# Reading a nanobody interface with FliT, one replacement at a time

The starting design is a 116-residue nanobody that sits against a largely helical surface of the flagellar protein FliT from Pseudomonadota. All structures and binding outcomes here are computed predictions, and none comes from an experiment.

Target sequence: MEQWTQDEAIAFECARECITDLMGIQSGLLCEEENKPNPDQASIDKYKAELSRLVRERTALTVTNQTEIARVRSEYGAMVRAWRASHKAMVQ

Starting design: QLQLVESGGGLVQAGGSLRLSCTASGSLFLMGWFRQGPGKEREFVAVINLFLGGTYYVDSVKGRFTISRDNAKNTLYLQMNSLKSEDTAVYYCAAIAKSPVSKAYWGKGTRVTVSS

Here is the predicted structure of the unmutated complex.
């Protein structure tokens, strides 16, 4: 039955998108710190480390690991929604 | 590691006001308030973007609730005016630090009861 494969593929892509969105958020924070007159190197190192971890997490996702996909969507989704809501208010 | 402590909940009559407080430490990126009414799922109330300065509110509280931050005290506030019985809920403070952006931190909640 093709429906479970399609649903699983959609969930997989949604999880990857959540991780990609978090990578974008962390990259923006990294860029902001790097452009300060007096950047904090410890913070820069932390932001780069989180970016690397997110890249590895996205790369490690497989469509067959639906338990991990659900975890990523649930845990990261709230953060992404909060960011989008607050960012949308700023661009209005 | 990041600890959030809410206070300011209590019993208040409809039409009244209440101010919630949440103390948090660290290099914070986003802070906000959520609430969970009896038999309901936790719902978004308000958020403040500490990096960009923007605020956003759920429609049901716009014009009645105001989110703010006192940077000197590391304290997030929610001023709740013109309270209604439907505002009865446990209110939760939430935060995201600048790293890791993948983790949200939650307080234990403070109860607000609005009597008619």

Residues are numbered sequentially along each chain, without an antibody numbering scheme. In the binder's first loop, F29 rests against target I25, L29 and W83, and L30 against target A82 and W83. Around the second loop, binder N49 hydrogen-bonds to target S86, while binder F51, L52 and Y56 cover nearby surface. The third loop sets binder I96 against target M79 and binder V101 against target L22 and Q26. It also supplies hydrogen bonds, from the K98 backbone to target Q26 and from S102 to target E50 and R53.

Each step makes one replacement in the working design, the best-ranked sequence up to that point.

## Step 1: P100F

Replacing binder P100 with phenylalanine ranks better, and the change is kept. Proline touches target E50, whereas the aromatic ring reaches R53 as well. The binder's S102 also gains a backbone hydrogen bond to E50, and its K98 no longer lies near the like charge of target K36. Both the wider coverage and a small adjustment of the loop may contribute.

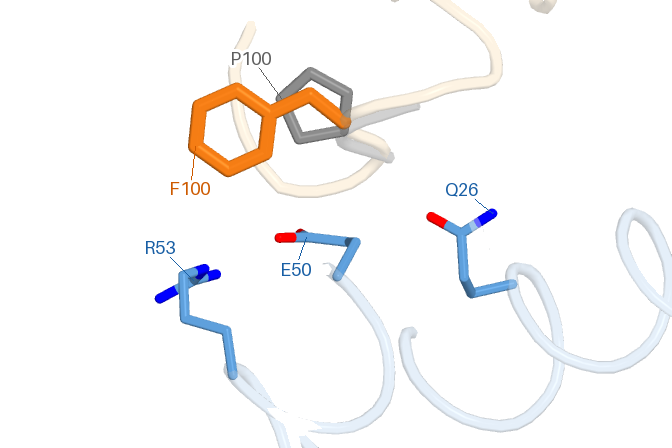
P100F beside target Q26, E50 and R53, with the old side chain in gray, the new one in orange and target residues in blue. These views use one predicted model apiece and draw its polar contacts as dashes; the description keeps to bonds found in a majority of the models.

## Step 2: V101H

Histidine in place of binder V101 ranks far worse, so valine stays. Valine fits against target L22 and Q26, but the variant cannot be placed on FliT with confidence. A larger, more polar ring probably suits this compact site poorly.

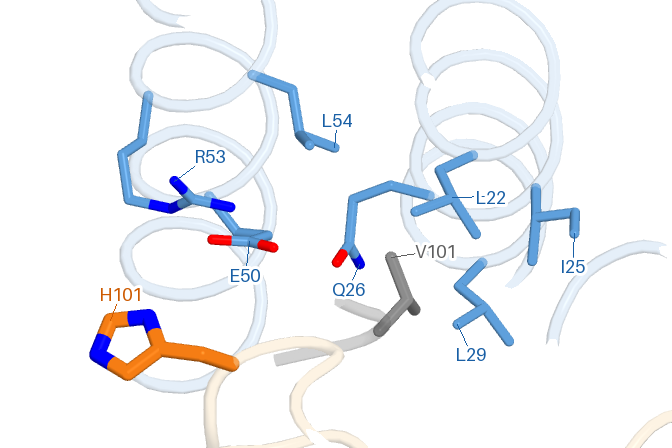
V101H laid onto the earlier design's pose, among target L22, I25, Q26 and L54.

## Step 3: K98M

K98M is predicted to destabilize the complex greatly and is dropped. Methionine preserves lysine's contacts with target L29 and Y47 and the backbone hydrogen bond to Q26, and binder V101 even gains a backbone bond to Q26. The positive charge is gone, but the contacts do not explain the result.

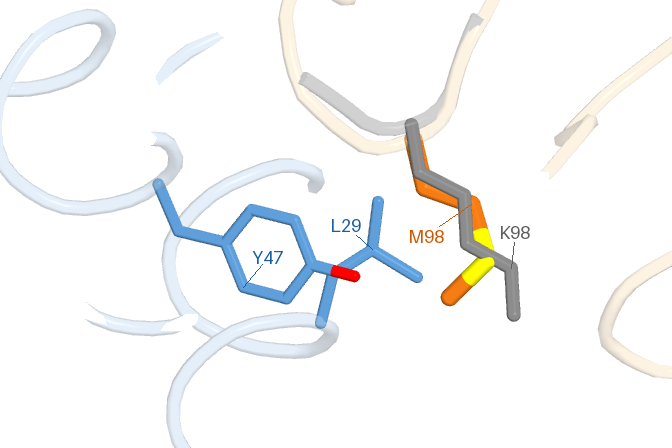
K98M next to target L29 and Y47.

## Step 4: F51L

With leucine replacing F51, the binder ranks better and becomes the working design. Phenylalanine lies against target L29 and E32, while leucine meets W83 instead. Binder F29 loses contact with target L29, and binder L52 with W83. Setting an aliphatic side chain against the tryptophan ring seems to outweigh those losses.

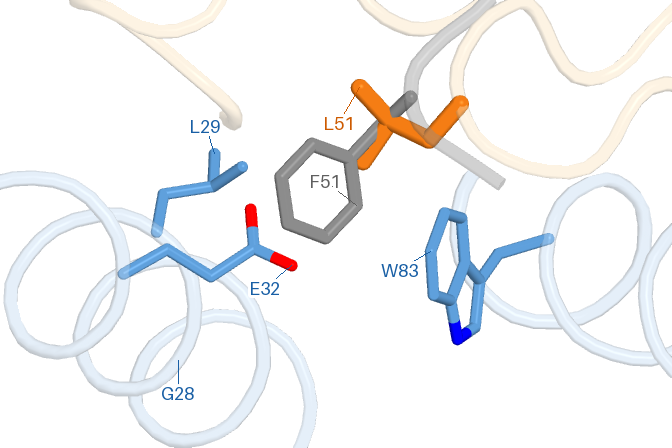
F51L with target L29, E32 and W83.

## Step 5: F29G

Changing binder F29 to glycine ranks far worse and is not kept. The phenyl ring touches target I25 and W83, and without it the model finds no reliable arrangement. Glycine likely leaves a hydrophobic gap and may also loosen the first loop.

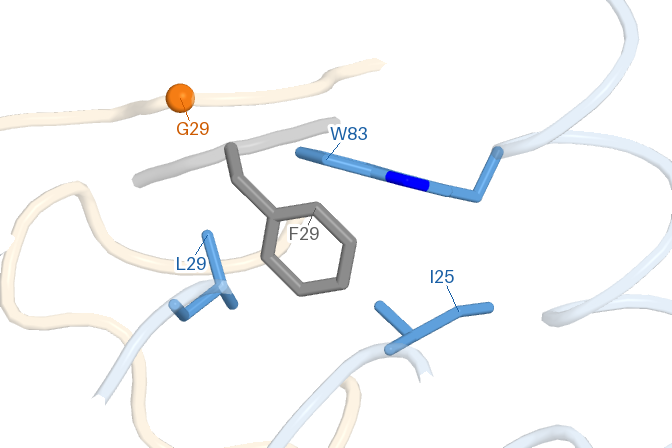
F29G near target I25, L29 and W83.

## Step 6: Y56I

Y56I is predicted to destabilize the complex, so the binder retains tyrosine. Isoleucine maintains the contact with target A85 and adds S86, which leaves the decline without an obvious cause. Touching more residues does not necessarily mean fitting them better.

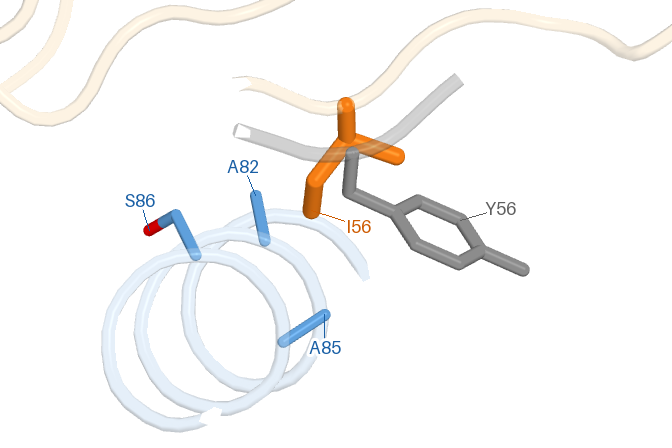
Y56I alongside target A82, A85 and S86.

## Step 7: G54L

Leucine at binder position 54 ranks far worse than glycine, which remains. G54 only grazes target S86 and M90, and the variant has no dependable placement. There may be little room here, or the second loop may need a backbone shape that glycine adopts most easily.

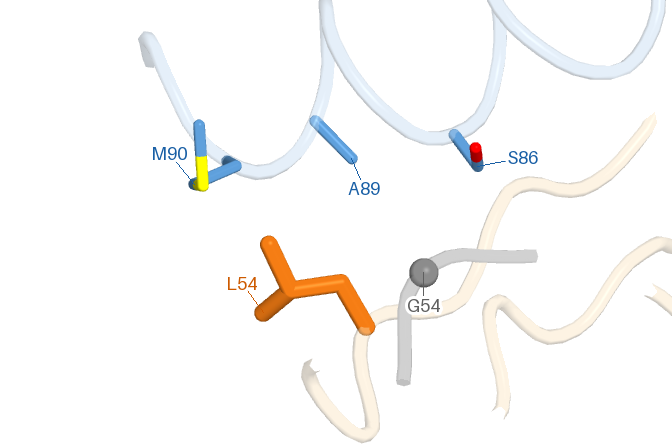
G54L with target S86, A89 and M90.

## Step 8: S102R

The replacement S102R is predicted to destabilize the complex severely and is set aside. Serine hydrogen-bonds to target E50 and R53 and touches Y76, whereas with arginine the binding geometry is uncertain. Although arginine could in principle pair with E50, it is probably too long for this site and may be repelled by R53.

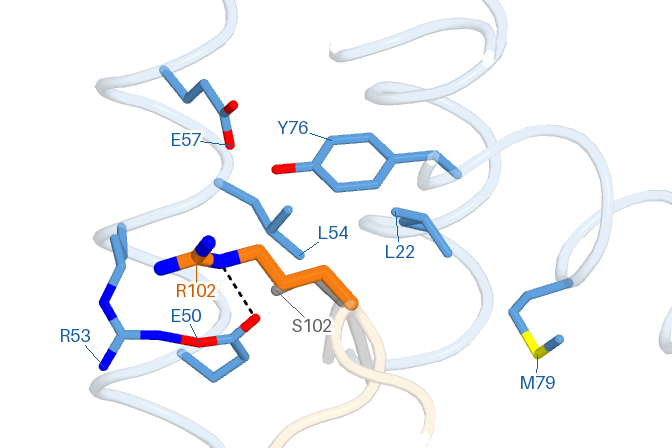
S102R amid target E50, R53, E57 and Y76.

## Step 9: A104Y

Swapping binder A104 for tyrosine ranks far worse, and alanine stays. Alanine scarcely reaches target M79, while tyrosine lies against A78 and M79 and hydrogen-bonds to their backbone. These gains do not account for the outcome, though the ring might carry a hidden cost in crowding or loop strain.

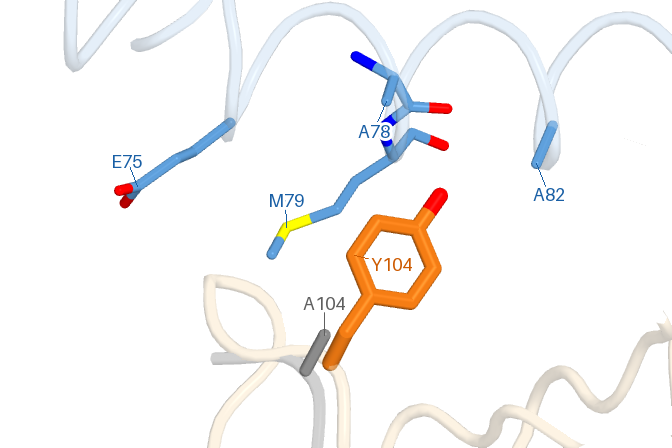
A104Y beside target E75, A78, M79 and A82.

## Step 10: S99P

The S99P variant ranks far worse, leaving the working design unchanged. Serine sits against target K46 and Y47, and proline yields no trustworthy model of the complex. Because proline restricts the backbone and removes its amide hydrogen, it may distort the third loop.

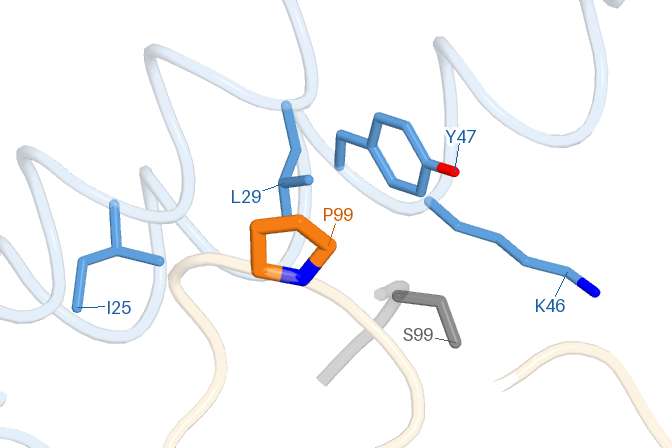
S99P superimposed on the earlier design's pose, near target K46 and Y47.

## Step 11: L52F

Phenylalanine in place of binder L52 is predicted to stabilize the complex and is carried forward. Leucine contacts target H87 and M90, while phenylalanine keeps H87 and trades M90 for W83. As in step 4, contact with the tryptophan is a plausible source of the gain.

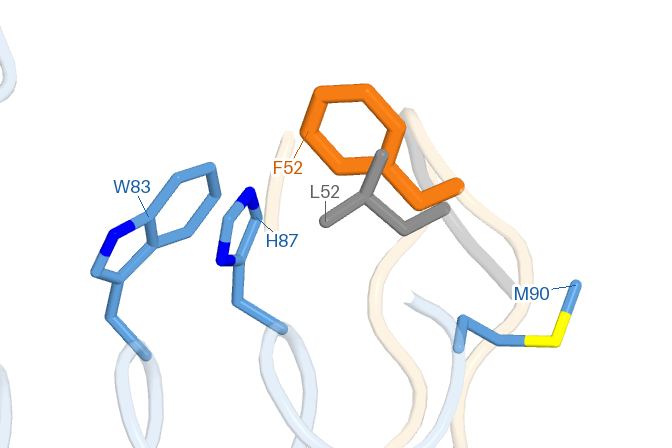
L52F with target W83, H87 and M90.

## Step 12: L30N

L30N ranks far worse and is discarded. Binder L30 covers target A82 and W83, but the asparagine variant has no convincing position on FliT. The two side chains are similar in size, so polarity is the likely problem: an amide is costly to bury without hydrogen-bond partners.

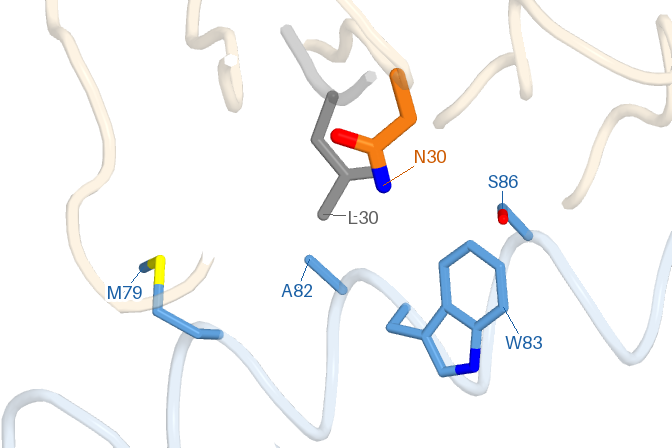
L30N among target M79, A82, W83 and S86.

## Step 13: L51H

Histidine at binder position 51 ranks worse, so leucine is retained. Histidine leaves target W83 for L29 and E32, hydrogen-bonding to the glutamate, and binder N49 also loses its W83 contact. This resembles the way phenylalanine sits at position 51, and suggests that covering W83 is worth more than the new polar bond.

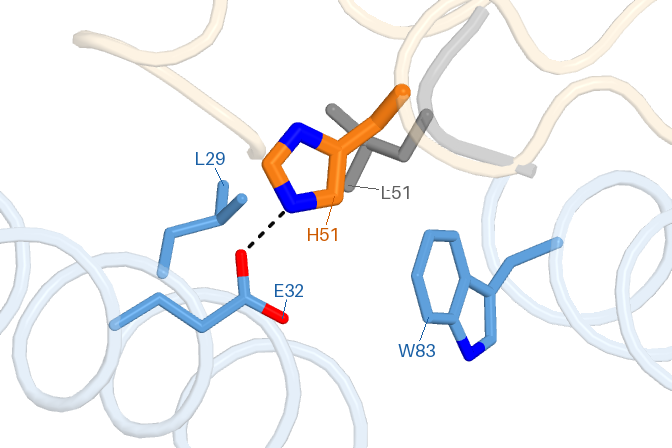
L51H beside target L29, E32 and W83.

## Step 14: K98W

Replacing binder K98 with tryptophan is predicted to destabilize the complex sharply, and lysine stays. Lysine lies along target L29 and Y47 with its backbone bonded to Q26, while the variant's placement is unresolved. Bulk could matter, but slender methionine also fares badly, so the shared loss of charge may be the better explanation.

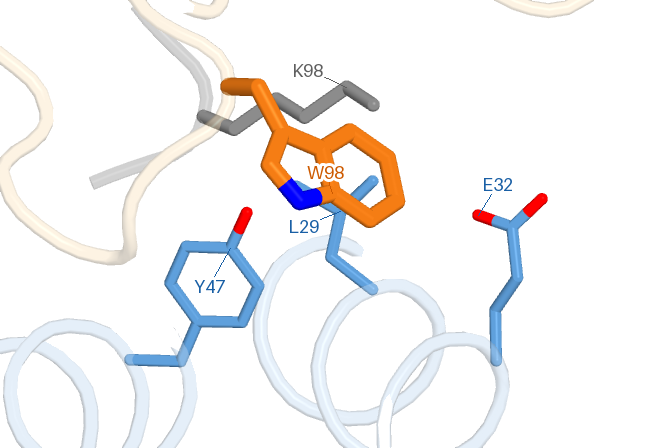
K98W overlaid on the earlier design's pose, with target L29, E32 and Y47.

## Step 15: N49Y

With N49Y the binder ranks far worse, and the replacement is rejected. Asparagine nestles against target W83 and S86 and hydrogen-bonds to the serine. No reliable fit emerges for tyrosine, which is probably too large to reproduce that short-range bond.

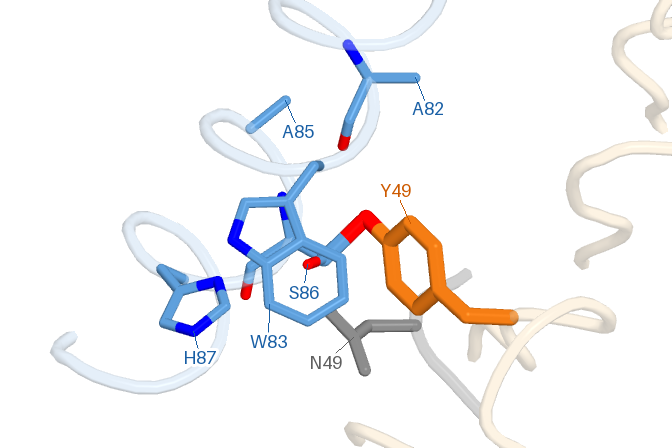
N49Y near target A82, W83, S86 and H87.

## Step 16: F29L

F29L is predicted to stabilize the complex and joins the working design. At this point phenylalanine touches target I25, L29 and W83, and leucine keeps L29 and W83 while giving up I25. The contacts alone do not explain the gain. Taken with F29G, it suggests that the site needs a hydrophobic side chain but accommodates leucine more comfortably than a ring.

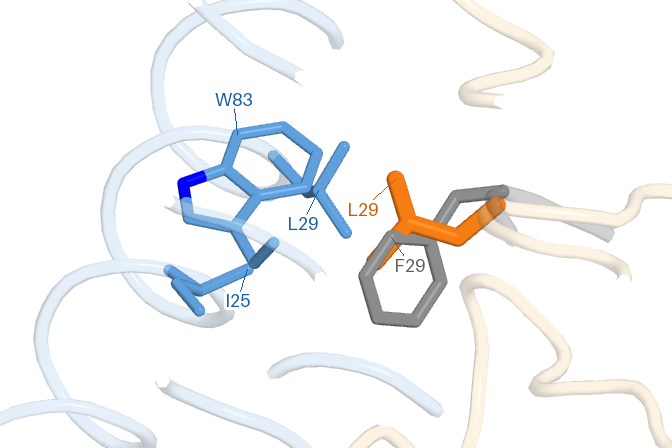
F29L with target I25, L29 and W83.

## Step 17: F52L

Returning binder position 52 to leucine ranks about the same, so the working design keeps phenylalanine. Both side chains now contact target W83 and H87, unlike the leucine replaced in step 11. With F29L in place, reaching W83 may matter more than being aromatic.

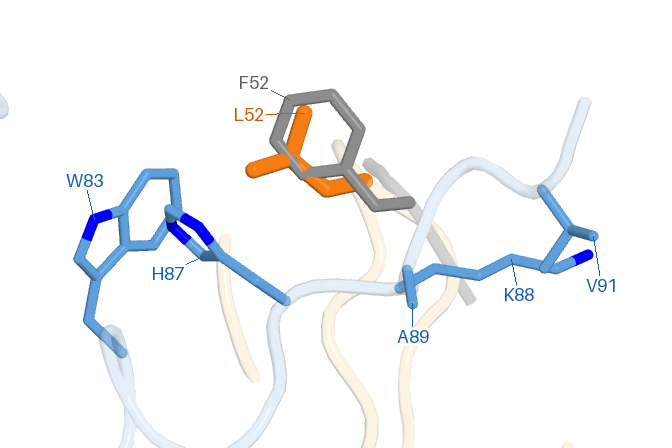
F52L beside target W83, H87, K88 and A89.

## Step 18: G54A

Alanine in place of binder G54 ranks worse and is not adopted. Glycine just brushes target S86, whereas alanine meets M90. Elsewhere, binder L30 gains target M79 and binder F34 gains A78 and M79, but packing is lost between binder N49 and target S86 and between binder S99 and target Y47. Even a methyl group seems to shift how the nanobody sits, consistent with the larger penalty for leucine.

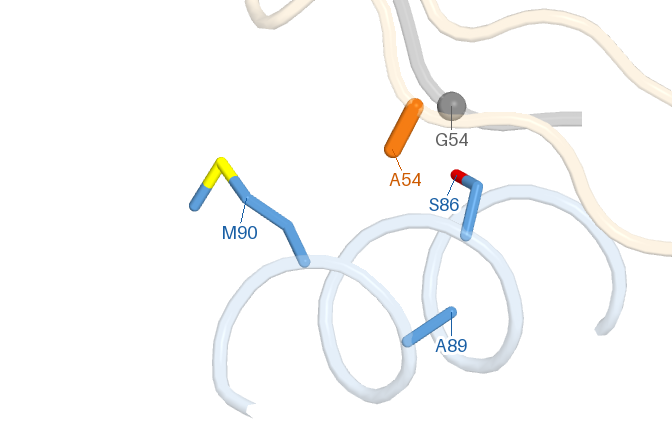
G54A with target S86, A89 and M90.

## The design with F29L, F51L, L52F and P100F

The best design of the series carries these four replacements. It ranks far better than the start, and its interface is predicted with confidence.

Final design: QLQLVESGGGLVQAGGSLRLSCTASGSLLLMGWFRQGPGKEREFVAVINLLFGGTYYVDSVKGRFTISRDNAKNTLYLQMNSLKSEDTAVYYCAAIAKSFVSKAYWGKGTRVTVSS

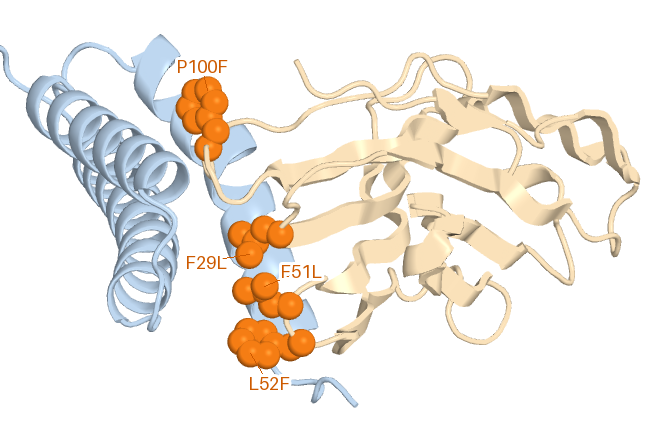
The whole final complex, with FliT in pale blue, the binder in pale orange and the side chains that differ from the start as orange spheres.

## What FliT wants from a binder

The predictions favor a hydrophobic cluster around target W83: leucines at binder positions 29, 30 and 51, and phenylalanine or leucine at 52. Beside it, they favor binder N49 bonded to target S86, glycine at 54, and tyrosine over isoleucine at 56.

In the binder's third loop, they favor K98 along target L29 and Y47, serine at 99, F100 across target E50 and R53, and compact V101 against target L22 and Q26. The small, polar S102 supplies hydrogen bonds to target E50 and R53.

The changes to avoid, by these predictions, are added bulk at binder positions 49, 54, 101, 102 and 104, loss of hydrophobic character at 29 or 30, rings at 51, proline at 99, and exchanging K98 for methionine or tryptophan. Extra contacts alone are a poor guide, since several variants gain them and still rank worse.